# Minibinder design against a DUF2087 domain-containing protein from Actinomycetota

Target sequence: MTEQIDQFFNPDGTLISIPVKSAKKIAVLLHIARDLSPTAKYPEKELNAIIAKYHDDTAAIRRHMIEYGILERDSESVYWVSVNS

Starting binder, 69 residues: QALPEWMRRTIVMNARKQPDPRRALRRARRAYARGEPLRMPSDGRLYRPVLIVRLKDGSVHVLLVEVPQ

In silico complex, binder last:
């Protein structure tokens, strides 16, 4: 029911690896997404800078977040946290 | 560069998996809006909701960080 996620992060806060199982993967992605304001929009470069604090492969993280619906994006690669949609 | 949040117990609650999903979500949304802690029945610990997200499959997930004593 609840997912504890500290095992997936190094002592410095970076992600060791992207979990395979979706419940754990969702939890890790949400942990990263907490740095995002739910009322802001992020051009891709700004989003990458935030994700890079946690994981080198920023494109993979963005893709997973879009696939689960944690983020939405427009045709100009501007991203935002999905709220009630 | 403190590491207090990763050192605190952090959990994600899937509202659909709660015994009363609508009540669980309502309580989490209220606590989130007010900046107030929420006691989780599953472990009796006190948490602050810091993010609520609805996924494409309609499930709602709440990121919770344990309140420091």
């Amino acid at each position: 029911m609840t997912e504890q996620i500290d095992q997936f992060f190094n002592p410095d806060g970076t992600l060791i690896s992207i979990p395979v199982k979706s419940a754990k993967k969702i939890a890790v992605l949400l942990h990263i997404a907490r740095d995002l304001s739910p009322t802001a929009k992020y051009p891709e470069k700004e989003l990458n800078a935030i994700i890079a604090k946690y994981h080198d492969d920023t494109a993979a993280i963005r893709r997973h977040m879009i696939e689960y619906g944690i983020l939405e994006r427009d045709s100009e690669s501007v991203y935002w946290v999905s709220v009630n949609s | 560069q403190a590491l207090p949040e990763w050192m605190r117990r952090t959990i994600v609650m899937n509202a659909r998996k709660q015994p009363d999903p609508r009540r669980a979500l309502r309580r989490a949304r209220r606590a989130y809006a007010r900046g107030e802690p929420l006691r989780m029945p599953s472990d009796g610990r006190l948490y602050r909701p810091v993010l609520i997200v609805r996924l494409k499959d309609g499930s709602v997930h709440v990121l919770l960080v344990e309140v420091p004593q």

The site includes the target's N-terminal segment (M1 to I5), a helix bearing I26, A27, L30, H31, A33 and R34, a patch from I66 to I70, and N84 near the C-terminus. The binder's first strand runs along the N-terminal segment, while its third and fourth strands lie against the helix. All effects described here come from computed structures and a computed assessment of their interfaces, not from measurements. Each trial modifies the parent, meaning the best design so far.

Trial 1. As a variant of the parent, L3G+R9N+I11M+V12D is a weaker predicted binder. In the first strand, V12 pairs its backbone with target E3 and rests on target A27 and L30. Aspartate gives up the pairing and most of the packing, plausibly because a charge suits this nonpolar spot poorly. Binder N9 also loses the hydrogen bond to target Q4, and M11 only grazes target T2, so the blame may be shared.

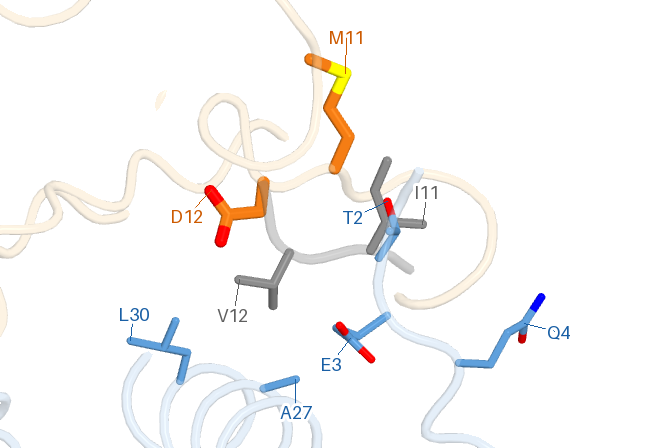
V12D and I11M near target T2, E3, Q4, A27 and L30, with old side chains gray, new ones orange and target residues blue. Here and below, any dashes link polar atoms that lie close in one sampled model; a bond that most other predictions lack is treated as absent in the text.

Trial 2. T10M+Q18F is predicted to destabilize the complex. Binder M10 adds a backbone hydrogen bond with target I5 and reaches target H31, while F18, in a loop, settles against target M1. These added contacts do not explain the decline.

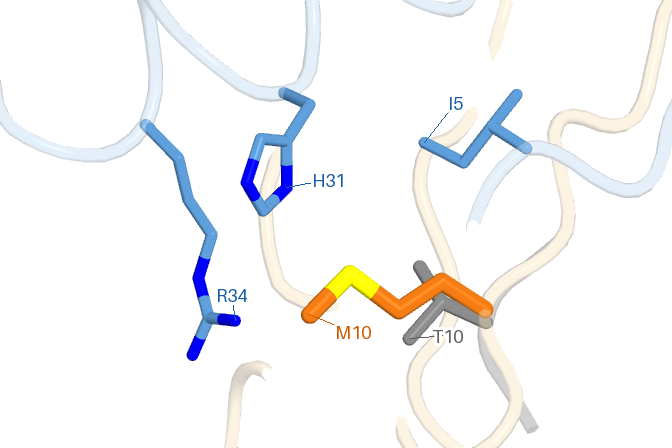
T10M with target I5, H31 and R34.

Trial 3. E5W+T10H+M13L+L55Y is expected to leave the binder holding the target far less tightly. The variant cannot be placed reliably, so its contacts are unknown. In the parent, E5 forms a salt bridge with target R34, and third-strand L55 fits among target I26, Y68 and I70. Tyrosine may crowd that space, though its effect is not isolated.

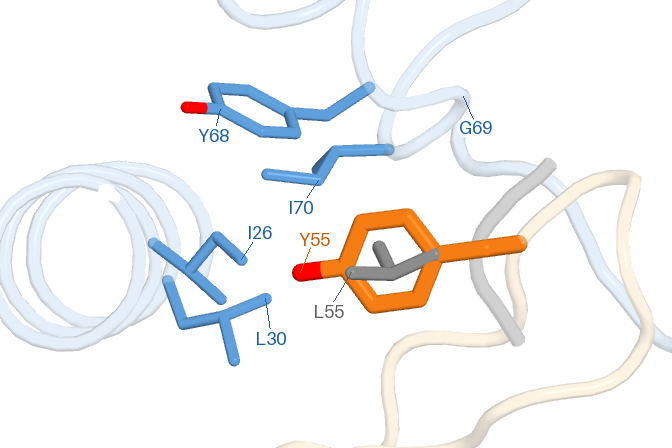
L55Y laid onto the parent's pose, with target I26, L30, Y68, G69 and I70.

Trial 4. With L3R+M13L, modelled binding holds about steady. Binder loop position 3 makes no lasting contact before or after, and leucine at 13 lies against target T2 as methionine does. The parent is kept.

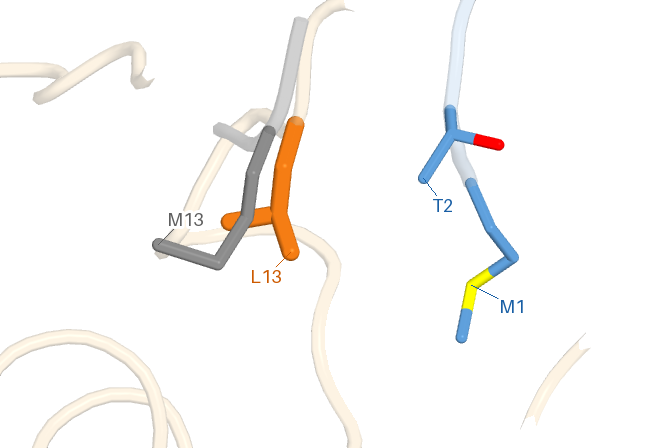
M13L with target M1 and T2.

Trial 5. Once L3Y+R29A+L51A+L63K is made, the binder is predicted to grip far more loosely than the parent. No dependable pose emerges. The parent's L51 covers target L30 and A33, its L63 lies on target H31 and R34, and its R29 hydrogen bonds to target N84. Alanine would shrink the nonpolar face, and lysine would put a positive charge beside R34; either could contribute.

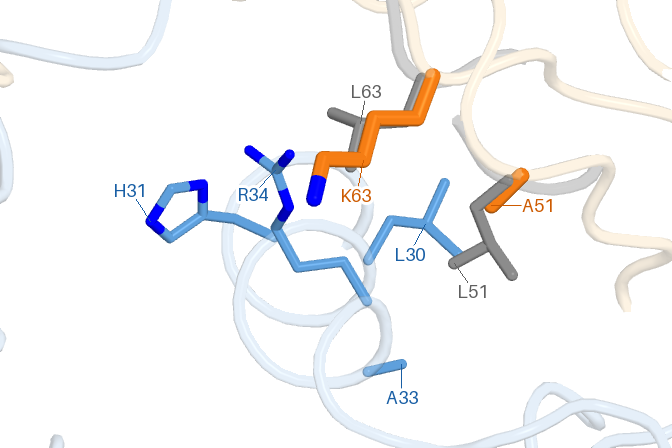
L63K and L51A laid onto the parent's pose, with target L30, H31, A33 and R34.

Trial 6. The N14H+L51Q variant is a weaker predicted binder. Binder H14 gains a backbone hydrogen bond with target M1, but Q51 only brushes target L30 and R34, and binder V12 loses its packing on L30. A polar amide seems a poor substitute for leucine against this helix.

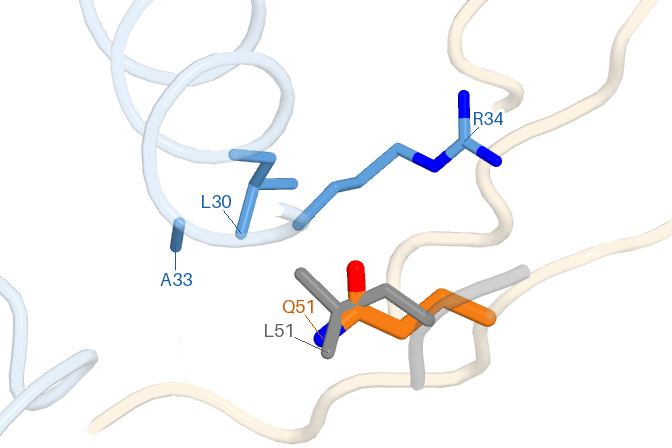
L51Q with target L30, A33 and R34.

Trial 7. I11Y+V12N+V53Y+R54Q greatly destabilizes the modelled complex, leaving the binder's placement uncertain. In the parent, V12 and V53 both touch target L30, and V53 also meets target I70. Added polarity at 12 or bulk at 53 could disrupt this cluster, but the replacements cannot be judged separately.

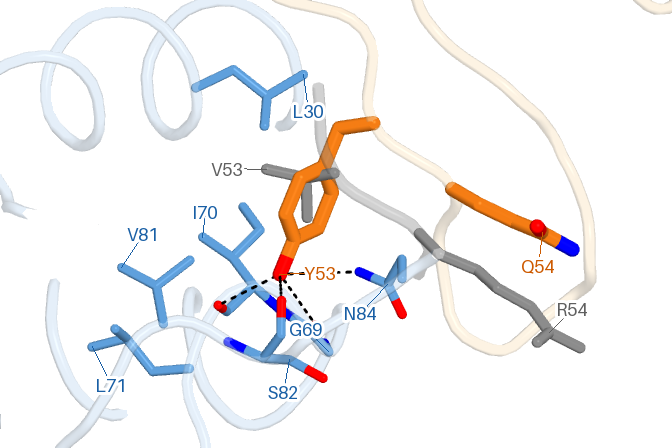
V53Y and R54Q with target L30, G69, I70, S82 and N84.

Trial 8. V12L+R54T is expected to leave binding about as tight as before. Binder L12 keeps the backbone pairing with target E3 and extends its packing to target I26, while T54 rests on target N84. Binder H61, however, loses its packing on target L30. Position 12 appears to tolerate a larger aliphatic side chain, but the parent stays.

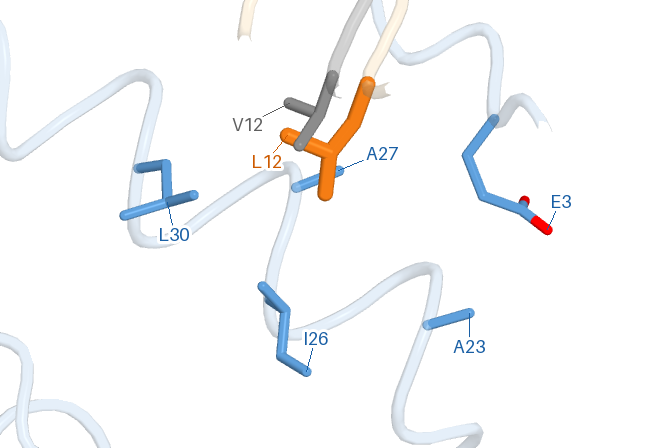
V12L with target E3, A23, I26, A27 and L30.

Trial 9. With N14Y+L63F, computed binding drops sharply, and no trustworthy pose is found. The parent's N14 only skims target M1, whereas its fourth-strand L63 sits against target H31 and R34. A rigid ring may fit badly there, though N14Y could also matter.

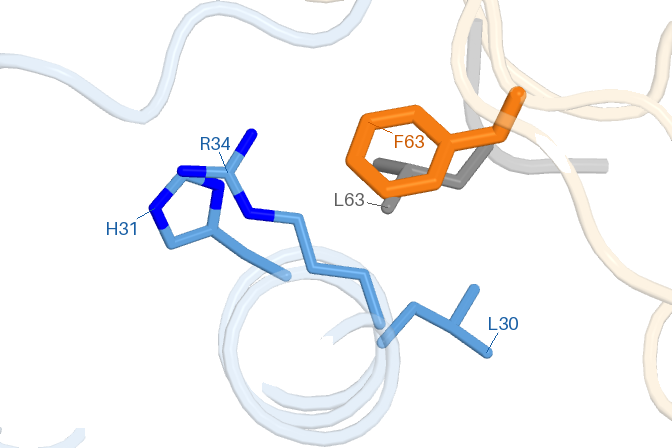
L63F with target L30, H31 and R34.

Trial 10. Once M7R+R8G is made, the binder is predicted to grip more tightly than the parent. Neither loop position has a lasting contact beforehand, and afterward G8 merely grazes target D6. The salt bridge from binder E5 to target R34 is among several interactions lost, so contacts do not explain the gain. Glycine may let the loop take a more favorable shape. Both replacements are carried forward.

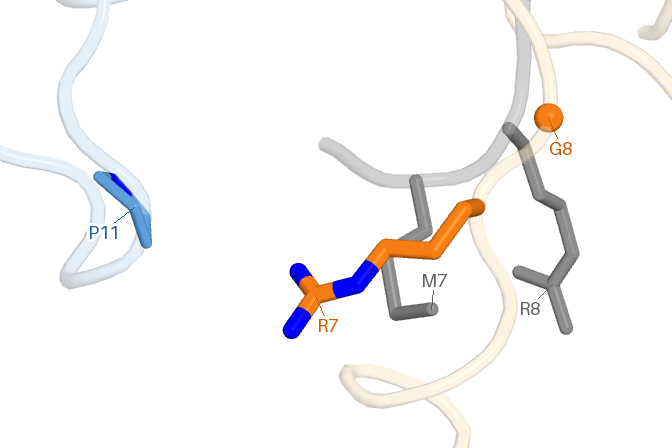
R8G and M7R with target P11.

Trial 11. As a variant of the new parent, R54E+K56S is a weaker predicted binder. Binder E54 still touches target N84. In the adjoining loop, S56 keeps the backbone pairing with target Y68 and bonds to the backbone of target G69, but lacks lysine's packing on both and its hydrogen bond to the backbone of target I66. The shorter reach or the loss of positive charge may be responsible.

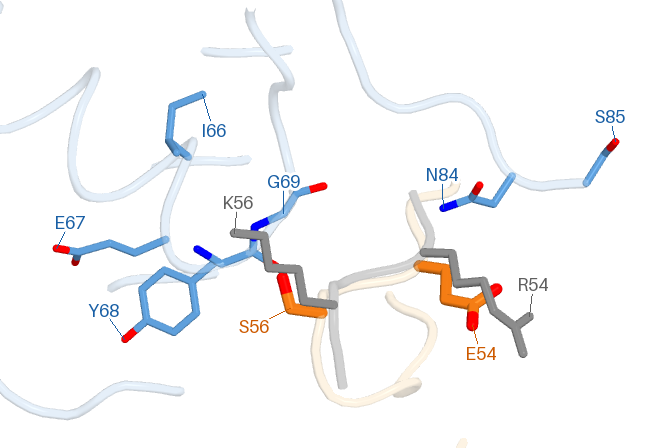
K56S and R54E with target I66, Y68, G69 and N84.

Trial 12. V50I+V65E stabilizes the modelled complex. In the parent, both valines only brush target R34. I50 does the same, but fourth-strand E65 forms a salt bridge with that arginine, which is the likelier source of the gain. Both replacements enter the parent.

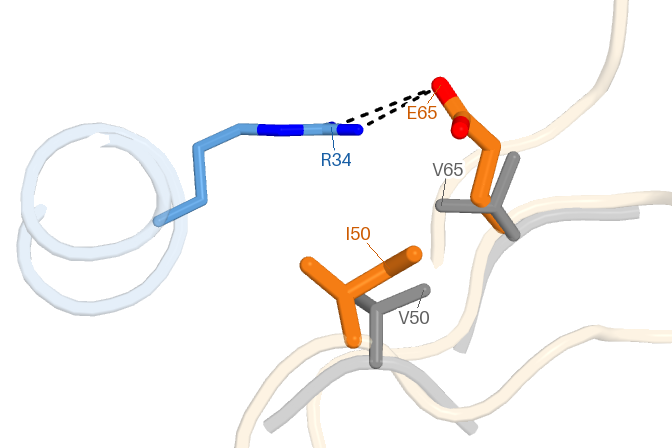
V65E and V50I with target R34.

Trial 13. M13L+L55A is expected to leave the binder holding far less tightly. Alanine hardly reaches target I26 and Y68 and loses target I70, while binder L13 loosens from target T2. Because M13L is tolerated in trial 4, the missing leucine packing at 55 is the probable cause.

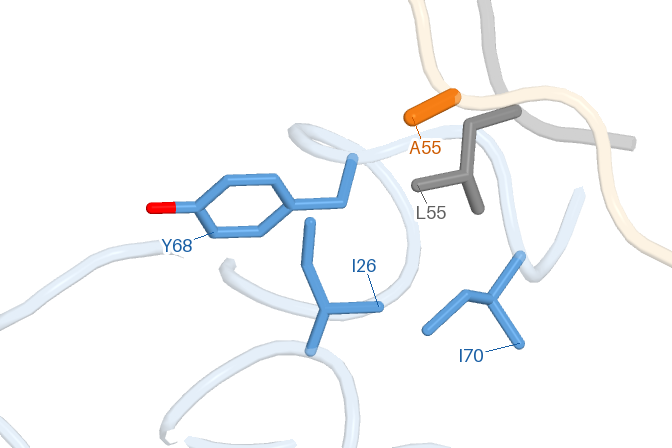
L55A with target I26, Y68 and I70.

Trial 14. With W6I+V53N+H61F+L63W, modelled binding falls steeply, and the variant has no reliable placement. The parent's V53 and H61 both touch target L30, with L63 farther along the same helix. Polar asparagine or the larger rings could spoil this fit, but their effects cannot be separated.

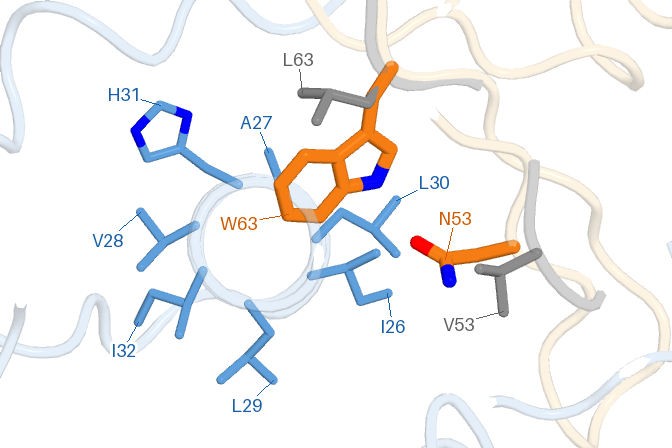
L63W and V53N laid onto the parent's pose, with target I26 through I32.

Trial 15. Once W6H+Q18E+R29E+I50L is made, the binder is predicted to grip more tightly than the parent. In the binder's helix, E29 hydrogen bonds to target N84, which the parent's arginine only skims. E18 keeps the bond to the backbone of target M1, and H6 and L50 make little or no contact. Elsewhere, binder R7 gains a salt bridge with target D35 despite nearing the like-charged R34, and G8's backbone bonds to R34, while binder T10 releases target I5 and D6. The same shift occurs in trial 13, so it does not ensure a gain. All four replacements are carried forward.

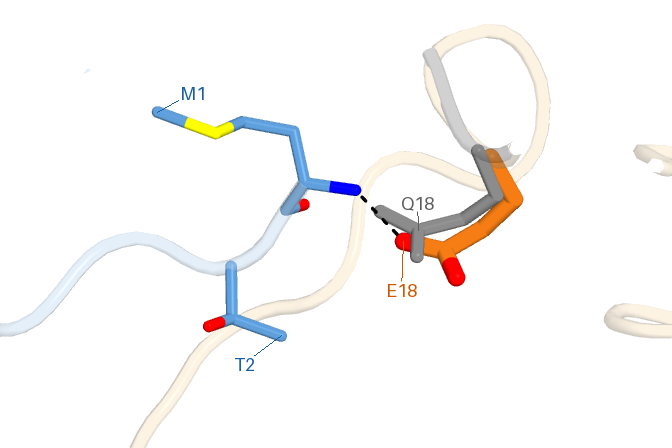
Q18E with target M1 and T2.

Trial 16. The I11Y+M13S variant is a much weaker predicted binder. Y11 keeps contact with target T2 and adds target Q4, but S13 scarcely reaches T2, and binder G8 loses its bond to target R34. Lost packing at 13 may matter, although these changes hardly account for so large a drop.

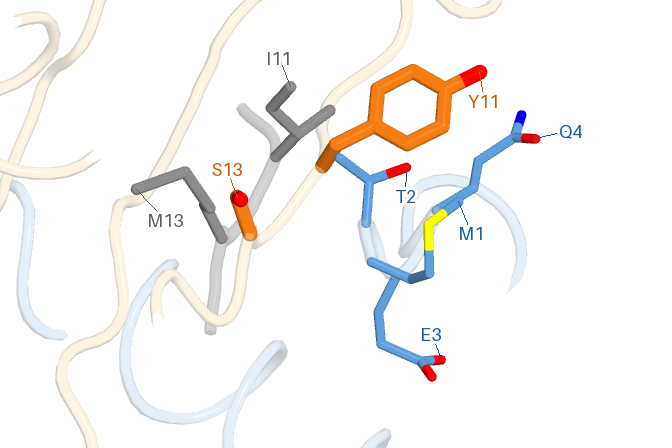
I11Y and M13S with target M1, T2, E3 and Q4.

Trial 17. N14W+R54M is predicted to destabilize the complex. Binder W14 keeps its backbone pairing with target M1 and adds packing there, while M54 trades arginine's hydrogen bond to target N84 for a backbone bond and packing. Binder M13 loses its packing on target T2, and E18 its bond to target M1, suggesting that tryptophan disturbs its neighbors. The parent is kept.

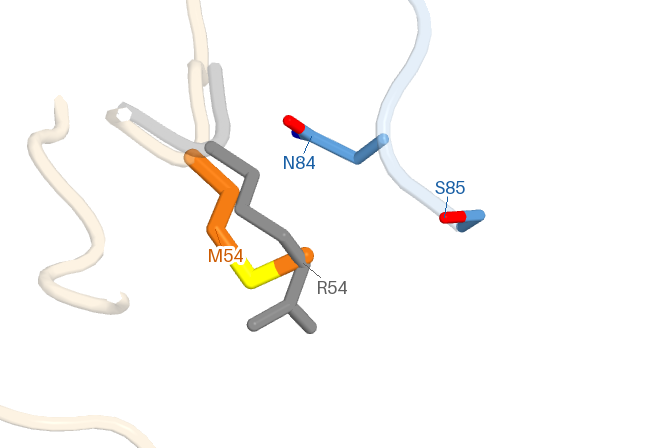
R54M with target N84 and S85.

The best design comes from trial 15 and differs from the start by W6H+M7R+R8G+Q18E+R29E+V50L+V65E. It is predicted to bind far better than the starting binder, with a confidently modelled interface.

Final sequence: QALPEHRGRTIVMNARKEPDPRRALRRAERAYARGEPLRMPSDGRLYRPLLIVRLKDGSVHVLLEEVPQ

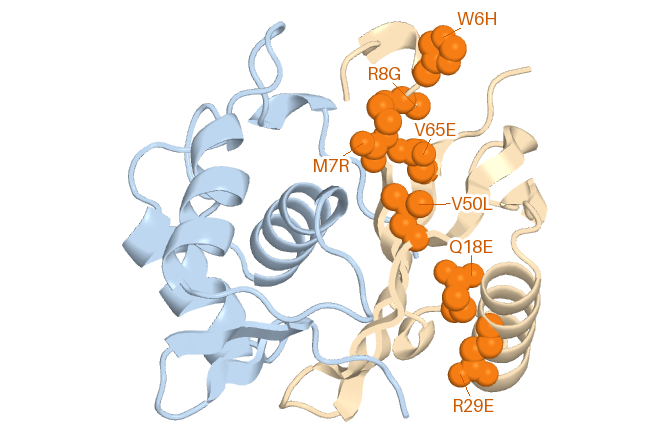
The final complex, with the target pale blue, the binder pale orange and side chains that differ from the start as orange spheres.

The predictions favor a binder that keeps a largely aliphatic face of V12, L51, V53, L55 and L63, alongside H61, against the target surface around I26, L30, A33, Y68 and I70. Leucine is tolerated at 12, but every variant that puts a polar, charged, aromatic or much smaller residue at these aliphatic positions fares worse, always in company with other replacements. The binder's first strand pairs through positions 12 and 14 with target E3 and M1, and appears to prefer isoleucine at 11, methionine or leucine at 13, and no ring at 14.

Around that core, the predictions favor a long lysine at 56 reaching the backbone of target I66, glutamate at 65 facing target R34, E29 and R54 hydrogen bonding to target N84, and an R7 and G8 loop beside target R34 and D35. The predicted gains all come from grouped replacements at the rim, with the nonpolar core left intact.